# Substitutions in a minibinder against a bacterial DUF2384 domain-containing protein

The target was a bacterial DUF2384 domain-containing protein, and the sequence used may represent a single domain of it.

Target sequence: MLSKAVVRAAALLGLTQRQLAEILGVSEPTASRLVAGTYVLTPARAKEWELALLFVRLFRSLDAIWGREESARKWLRSPNTALHAAPVELIGSIQGLVRVVGYLDSARGRL

Starting binder sequence: MSLREELESAEDEDELEDIVYAYFIYPAPLANLSRFSRELYDAFRRGDTEELAEVLRQGAGGASDEDIELIVEAVRRARAQ

Predicted complex (target, then binder):
């Protein structure tokens, strides 16, 4: 369930397996197995589970705000004045991912 | 599409779980995501609709009684097949 949502979100946002590995805090081979459907996220692996939840929330916020994958992909890669970086540069760490998700939560309330 | 419409179109319990996460986990306050998501995961795995209803009621942001009834009924229908 969460595994499928993660893989779909990564594909729609145009993220590489390396980028996905960084976001989830897993190795590139683990990210490859996740994409292939041979690795499953469970709550027993709490860190990657929590990062996956935040990542899917990121995707769903972008989808709600822009509705088109091209716009979401562009936003991720465009420098953001409030975040002081392109969001894609920030989401590879837990602190950066939380910042971007929090920013989008606020933006959804204003849009 | 409404929660009712999505639940009615679901073909199995896996799709129902996906819908529940979409409506009640991913939008939940960040402080509660880990616990709430784990409790829902366990409730679906155990197949206990009373546990599922209680988790949904107590979750951050709390599901309405109407939503809980729709979800529980959909899960029961899927299991009766």
């Amino acid at each position: 369930m969460l595994s499928k949502a993660v893989v779909r979100a990564a594909a729609l946002l145009g993220l590489t397996q390396r980028q996905l590995a960084e976001i989830l805090g897993v190795s590139e081979p683990t990210a490859s197995r996740l994409v292939a459907g041979t690795y499953v996220l469970t709550p027993a692996r709490a860190k990657e589970w929590e990062l996956a939840l935040l990542f899917v929330r990121l995707f769903r916020s972008l989808d709600a705000i822009w509705g088109r994958e091209e716009s979401a992909r562009k936003w991720l890669r465009s420098p953001n004045t409030a975040l002081h970086a392109a969001p894609v540069e920030l989401i590879g760490s837990i602190q950066g991912l939380v910042r971007v998700v929090g920013y989008l939560d606020s933006a959804r309330g204003r849009l | 599409m409404s929660l009712r419409e999505e639940l009615e179109s679901a073909e199995d319990e896996d799709e129902l779980e996906d819908i529940v996460y979409a409506y009640f986990i991913y939008p939940a306050p960040l402080a509660n995501l880990s616990r709430f998501s784990r409790e829902l995961y366990d409730a679906f795995r155990r197949g206990d609709t009373e546990e599922l209803a209680e988790v949904l009621r107590q979750g951050a942001g709390g599901a309405s009684d109407e939503d809980i009834e729709l979800i529980v009924e959909a899960v029961r229908r899927a299991r009766a097949q």

The site on the target was mostly helical. It offered nonpolar surface at M1, L2, P43, W49, L53, V56 and V101, basic side chains at K4, R57, R60 and R108, and acidic ones at E50 and D105. The 81-residue binder initially met it with helix 2, helix 3 and the loop between them.

All structures and outcomes described here came from computational prediction, and none was measured. Each mutant was compared with its parent, the best design at that point.

## 1. A22I+R38S+Y41N

A22I+R38S+Y41N ranked far worse than the starting design and was discarded. In helix 3 of the parent, R38 rested on target P43 and Y41 on target P43 and W49, while A22 in helix 2 only grazed target R60. The mutant could not be placed reliably on the target. Smaller polar side chains may have covered the proline and tryptophan rings poorly, but the substitutions were not separated.

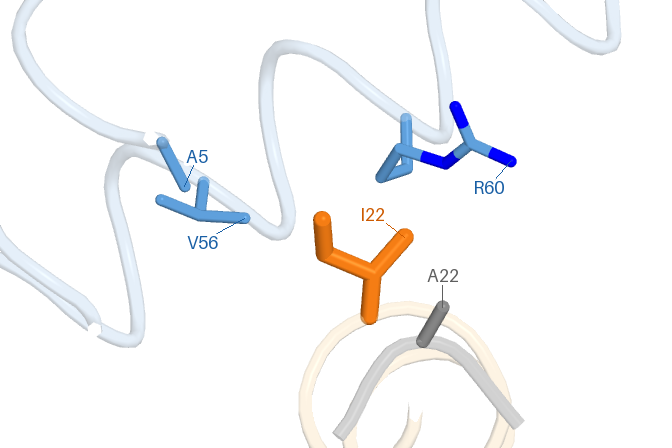
A22I is shown with the old side chain in gray, the new one in orange, and target A5, V56 and R60 in blue. These views use one predicted model apiece and draw its polar contacts as dashes; the text counts only contacts that most of the models share.

## 2. Y26D

Y26D was predicted to be severely damaging and was not kept. From helix 2, binder Y26 had lain against target L2, L53, V56 and R60, with a backbone hydrogen bond to target R57. No dependable binding geometry emerged for the mutant, plausibly because a short carboxylate could not, in this parent, replace an aromatic ring on a largely hydrophobic patch.

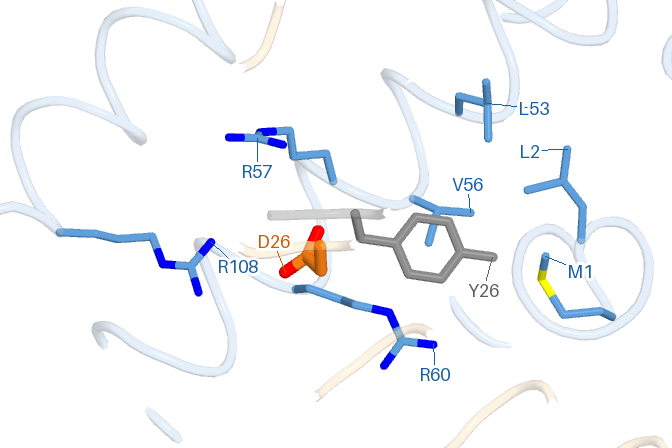
Y26D is shown with target L2, L53, V56, R57 and R60.

## 3. Y21F+Y26A+R38E

By the model, Y21F+Y26A+R38E was much less likely to bind, so the parent stayed. The substitutions removed a hydroxyl near target M1, deleted the ring lying on target L53 and V56, and reversed a charge beside target P43. The resulting complex was too uncertain for contacts to be assigned. Loss of the binder Y26 ring was a possible, unisolated cause.

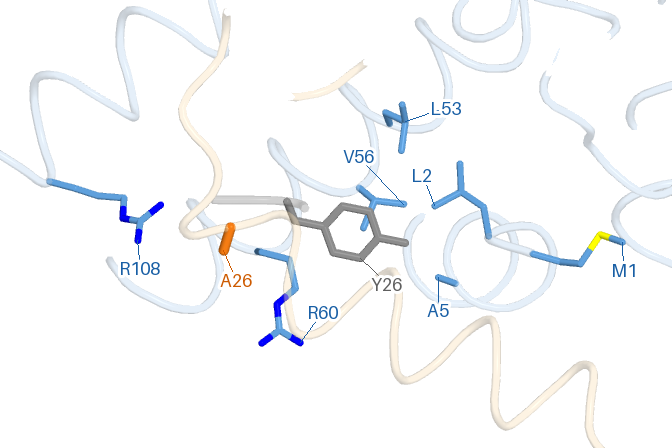
Y26A is shown with target L2, L53, V56 and R60.

## 4. Y21F+Y26Q+L30S

Predicted binding was far weaker for Y21F+Y26Q+L30S, which was set aside. Binder F21 touched target W49 as well as M1. Binder Q26 left target L2, L53 and V56 and hydrogen-bonded to target S61 and R108, while S30 in helix 3 exchanged packing on target R57 and V101 for a hydrogen bond to D105. The new polar contacts apparently did not repay the lost nonpolar burial.

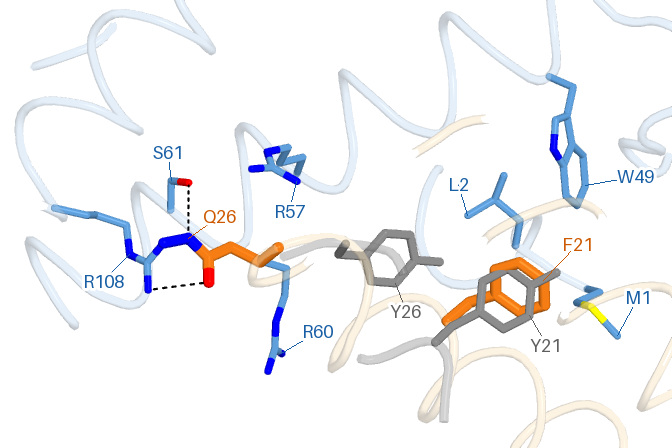
Y26Q and Y21F are shown with target M1, W49, R60, S61 and R108.

## 5. Y26D+P27N+V55T

Y26D+P27N+V55T ranked better and became the parent. Binder D26 formed a salt bridge with target R60, and A22 packed against the same arginine. Binder I25 took up target L53 and V56, previously covered by the tyrosine, although Y41 lost contact with target W49.

Neither N27 nor T55, the latter in binder helix 4, held a steady target contact. Because Y26D alone had ranked far worse, one or both evidently changed its effect. Removing the adjacent proline may have let the end of helix 2 rearrange, but P27N was not tested separately.

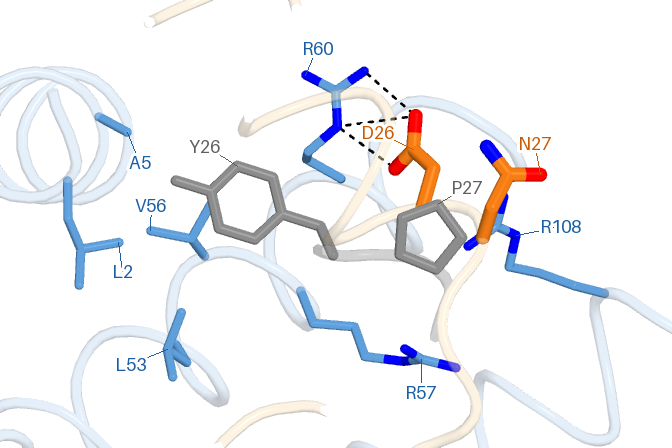
Y26D and P27N are shown with target L53, V56, R57 and R60.

## 6. Y21A

Y21A was expected to enhance affinity greatly and was carried forward as the new parent. The helix 2 tyrosine had contacted target M1 and W49, whereas alanine touched only M1. In binder helix 3, Y41 regained target W49 and L40 reached target M1. The bulky ring had probably obstructed this region, and a methyl group allowed helix 3 to settle closer.

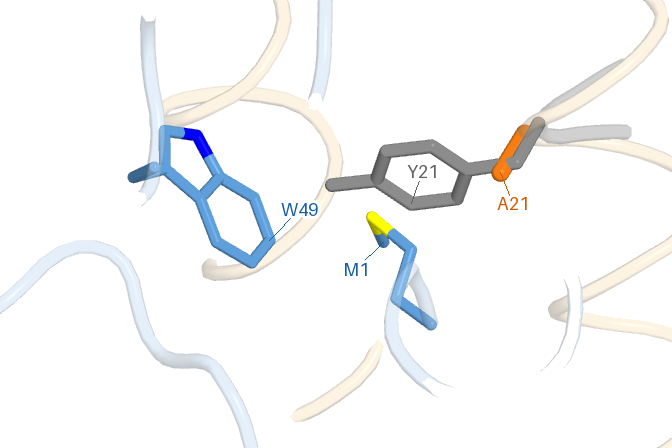
Y21A is shown with target M1 and W49.

## 7. A28S

A28S was predicted to be tolerated, with no clear gain, and the parent was retained. This loop residue hydrogen-bonded to target R57 through its backbone both before and after, which likely left little for a small added hydroxyl to change.

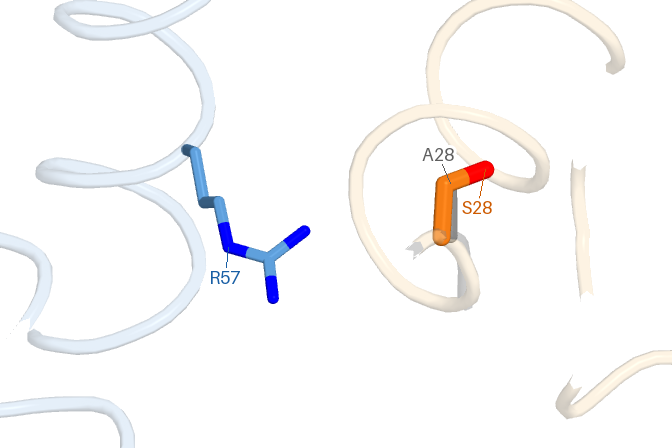
A28S is shown beside target R57.

## 8. Y23V

Y23V ranked worse and was dropped. Neither side chain at this helix 2 position engaged the target steadily. Elsewhere, binder D18 lost its salt bridge to target K4, and binder E17 gained a hydrogen bond to the backbone of target M1. The effect was presumably indirect, since valine is smaller than tyrosine and its branching suits helices poorly.

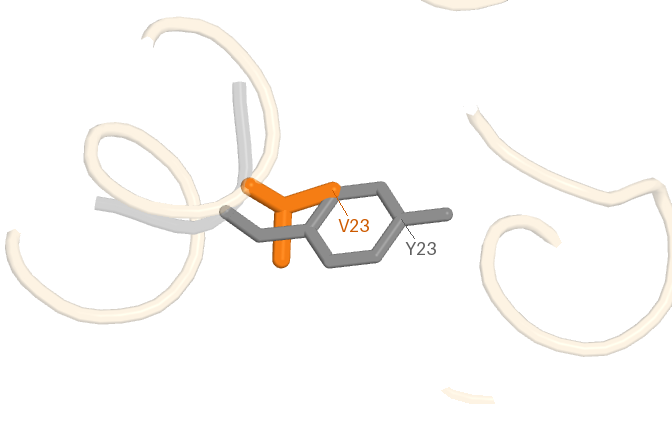
Y23V is shown with no target residue close enough to be drawn.

## 9. A28L

Predicted binding was weaker with A28L, so alanine stayed. The backbone hydrogen bond to target R57 survived and binder Y41 gained contact with target T42, but binder D26 lost its salt bridge to target R60. Given the tolerance for serine, the bulk of leucine may have shifted the loop and the adjoining helix end.

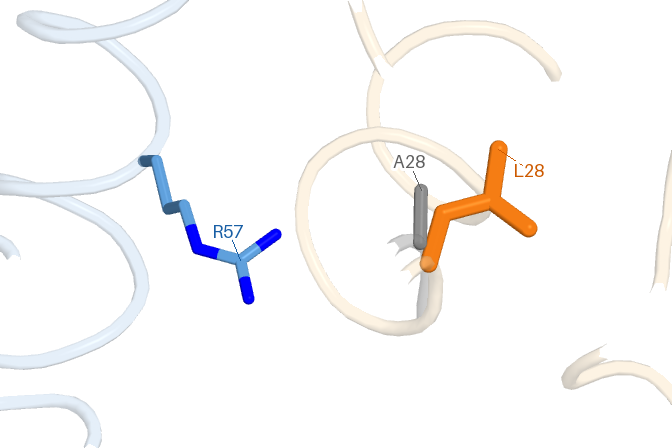
A28L is shown beside target R57.

## 10. D14E

D14E ranked about level with the parent and was not adopted. In helix 2, D14 had made no lasting target contact, whereas the longer glutamate formed a salt bridge with target K4. Binder D18 lost its own bridge to that lysine, suggesting an even exchange of partners.

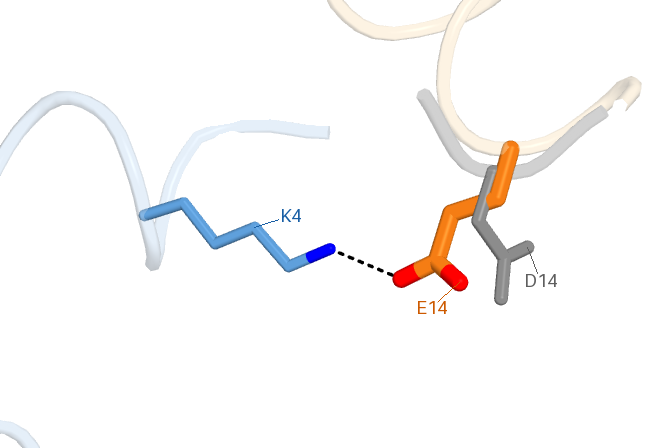
D14E is shown beside target K4.

## 11. L16A+D18E+Y23V

L16A+D18E+Y23V was expected to reduce affinity sharply and was rejected. Binder E18 lay against target K4 without the salt bridge that D18 had made. Binder positions 16 and 23 had no steady target contact before or after, so their smaller side chains may have weakened the support of helix 2. Y23V had already ranked worse alone, and the shares of the other substitutions were unresolved.

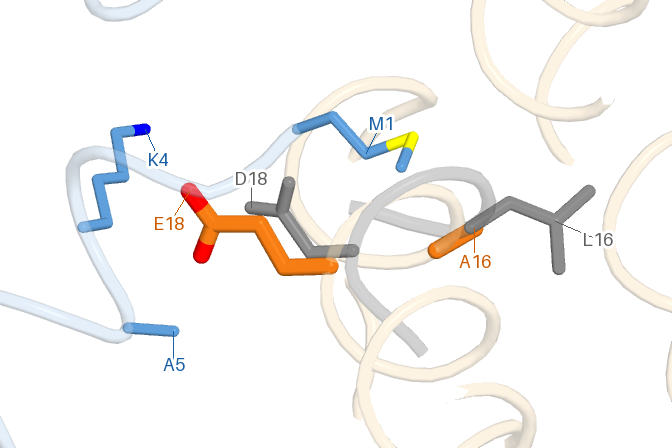
D18E and L16A are shown with target M1, K4 and A5.

## 12. D26Y+S34Y+Y41L

D26Y+S34Y+Y41L ranked far worse, leaving the parent in place. Binder D26 had formed salt bridges with target R60 and R108 in this parent. The restored tyrosine contacted target R60, S61, A64 and R108 instead of returning to its original hydrophobic patch. In helix 3, Y34 packed against target E50 and L53 but lacked the serine's hydrogen bond to E50, and L41 kept target M1 while losing P43 and W49.

Binder E6 paired with target R60, and binder D14 replaced D18 at target K4. These new salt bridges seemingly could not offset losses spread across both helices.

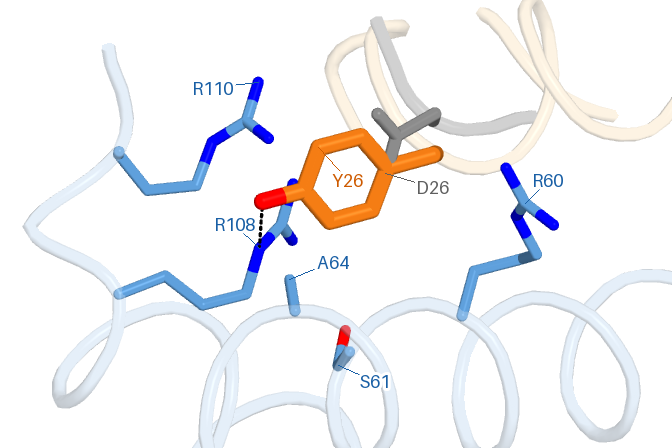
D26Y is shown with target R60, S61, A64 and R108.

## 13. D14E+A28S+L30I

Predicted binding was essentially unchanged by D14E+A28S+L30I, which was not carried forward. Binder E14 formed a salt bridge with target K4, S28 preserved the backbone hydrogen bond to target R57, and I30 reached target V101 while staying on R57. The added contacts may have been too peripheral to matter.

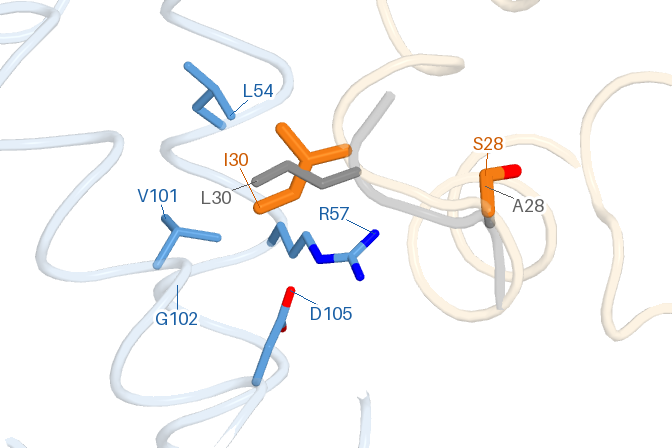
L30I and A28S are shown with target L54, R57, V101 and D105.

## 14. R38H+Y41S+F44L

The helix 3 mutant R38H+Y41S+F44L was far less likely to bind, by the model, and was discarded. Binder H38 still met target P43, but S41 lost that proline while keeping target M1 and W49. Binder L44 only brushed target M1, against which F44 had packed. In helix 2, E17 lost target M1 and D18 lost its bridge to target K4. Reduced aromatic coverage probably loosened the fit around the target's N-terminus.

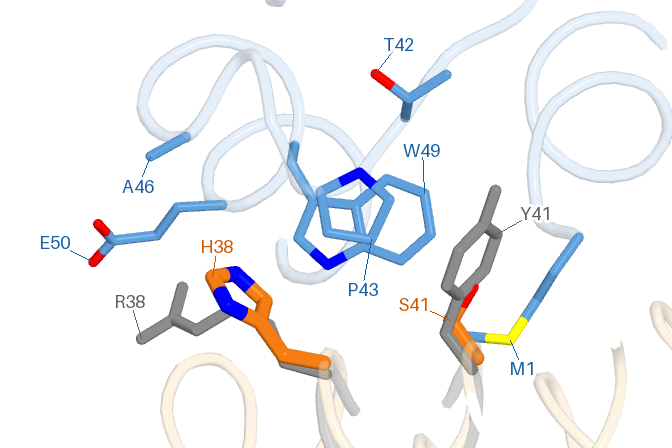
Y41S and R38H are shown with target M1, P43 and W49.

## 15. F44S

F44S was predicted to be damaging, and phenylalanine was retained. Serine scarcely reached target M1, binder L40 also lost that methionine, and the salt bridge from binder D18 to target K4 disappeared. This single substitution suggested that the large nonpolar ring both covered the methionine and steadied neighboring contacts.

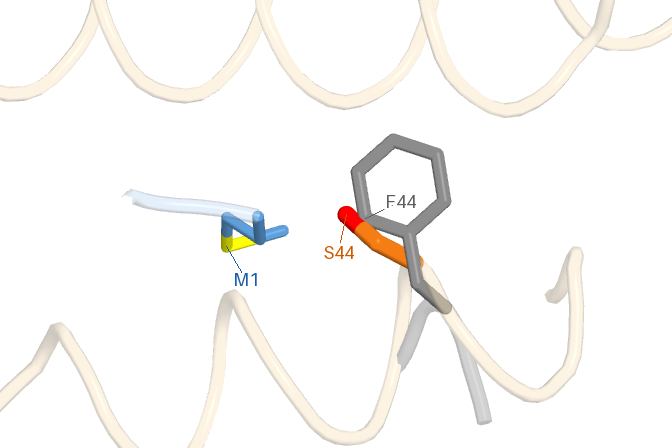
F44S is shown beside target M1.

## 16. L30I

L30I alone was predicted to be neutral, and the parent stood. Isoleucine maintained leucine's packing against target R57 and added target V101, as in mutant 13. Either aliphatic isomer appeared adequate at this end of helix 3.

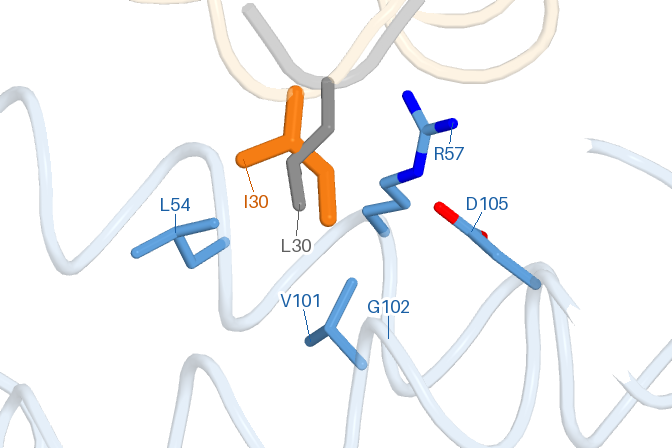
L30I is shown with target L54, R57, V101 and D105.

## 17. D18W

With D18W, predicted binding was much weaker, and the substitution was not kept. Tryptophan touched target A5 in place of the salt bridge to target K4, and binder L40 and Y41 both lost target M1. Besides removing a complementary charge, the large indole may have displaced the target's N-terminus from helix 3.

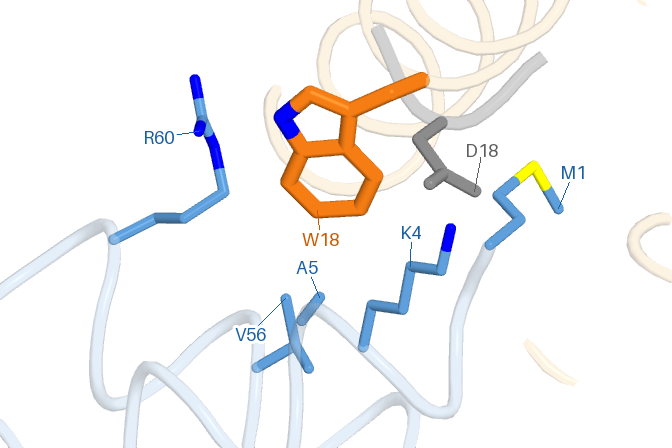
D18W is shown with target M1, K4 and A5.

## 18. D26Q+Y41F+F44Q

D26Q+Y41F+F44Q ranked far below the parent and was rejected. Neutral binder Q26 hydrogen-bonded to target R60 but lacked the salt bridges to R60 and R108, and Q44 made only glancing contact with target M1. Binder F41 preserved the tyrosine's packing partners, making it the least likely cause, although none was isolated.

Elsewhere, binder E6 and D12 paired with target R60 and K4, respectively. Binder D18 moved from target K4 to M1, which binder E17 no longer touched. As in mutant 12, replacement salt bridges did not appear to compensate.

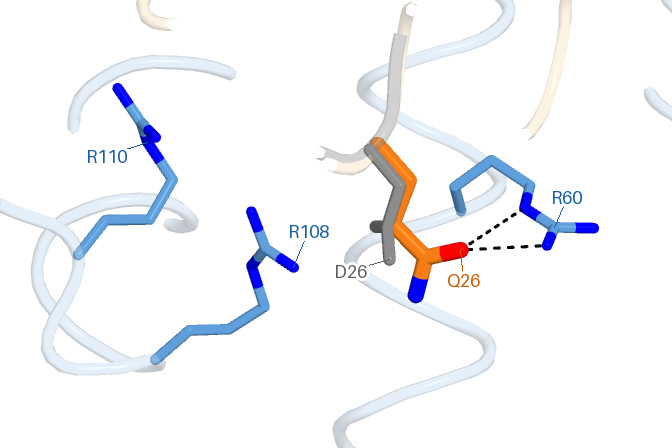
D26Q is shown with target R60, R108 and R110.

## 19. F36Y

F36Y was predicted to be tolerated without benefit and was not adopted. Neither ring at this helix 3 position made a persistent target contact, consistent with the added hydroxyl having little effect.

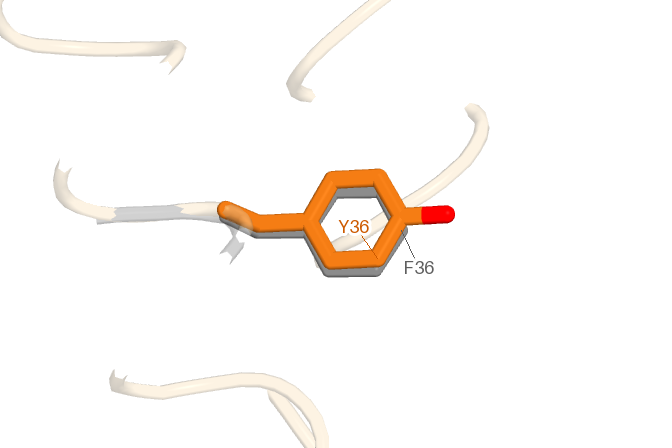
F36Y is shown with no target residue near enough to be drawn.

## Final design and predicted preferences

The best design overall was mutant 6, which carried Y21A+Y26D+P27N+V55T relative to the start. It ranked far better than the starting design, and its interface was predicted with confidence.

Final binder sequence: MSLREELESAEDEDELEDIVAAYFIDNAPLANLSRFSRELYDAFRRGDTEELAETLRQGAGGASDEDIELIVEAVRRARAQ

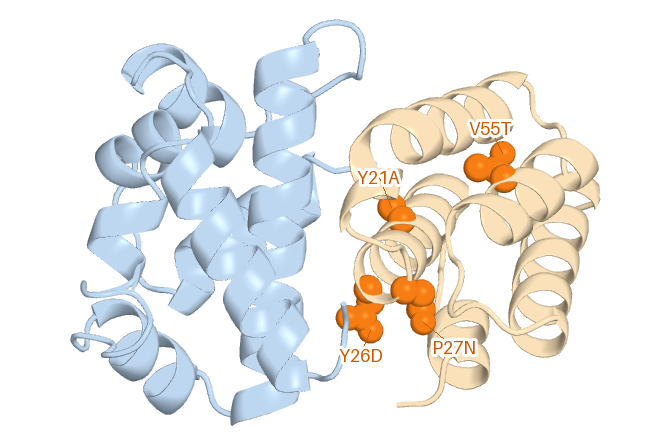
The whole final complex is shown with the target in pale blue, the binder in pale orange, and side chains differing from the start as orange spheres.

The predictions favored a close nonpolar fit around target M1, P43 and W49, built from a small residue at binder position 21, leucine at 40 and aromatic rings at 41 and 44. Binder I25 covered target L53 and V56. Binder S34 and S37 hydrogen-bonded to target E50 and W49, respectively, though neither serine was tested alone.

For the basic residues, the predictions favored aspartate at binder position 18, facing target K4, and at 26, facing target R60 and R108. The latter was advantageous only when accompanied by P27N+V55T. Beside target R57, alanine or serine suited binder position 28, and leucine or isoleucine suited 30.

The changes predicted to be best avoided in the binder were bulky side chains at 18, 21 or 28, a small polar residue at 44, and valine in place of Y23, even though that tyrosine had no steady target contact. Removing the ring at 41 or the charge at 26 was also disfavored, on evidence from combined substitutions only.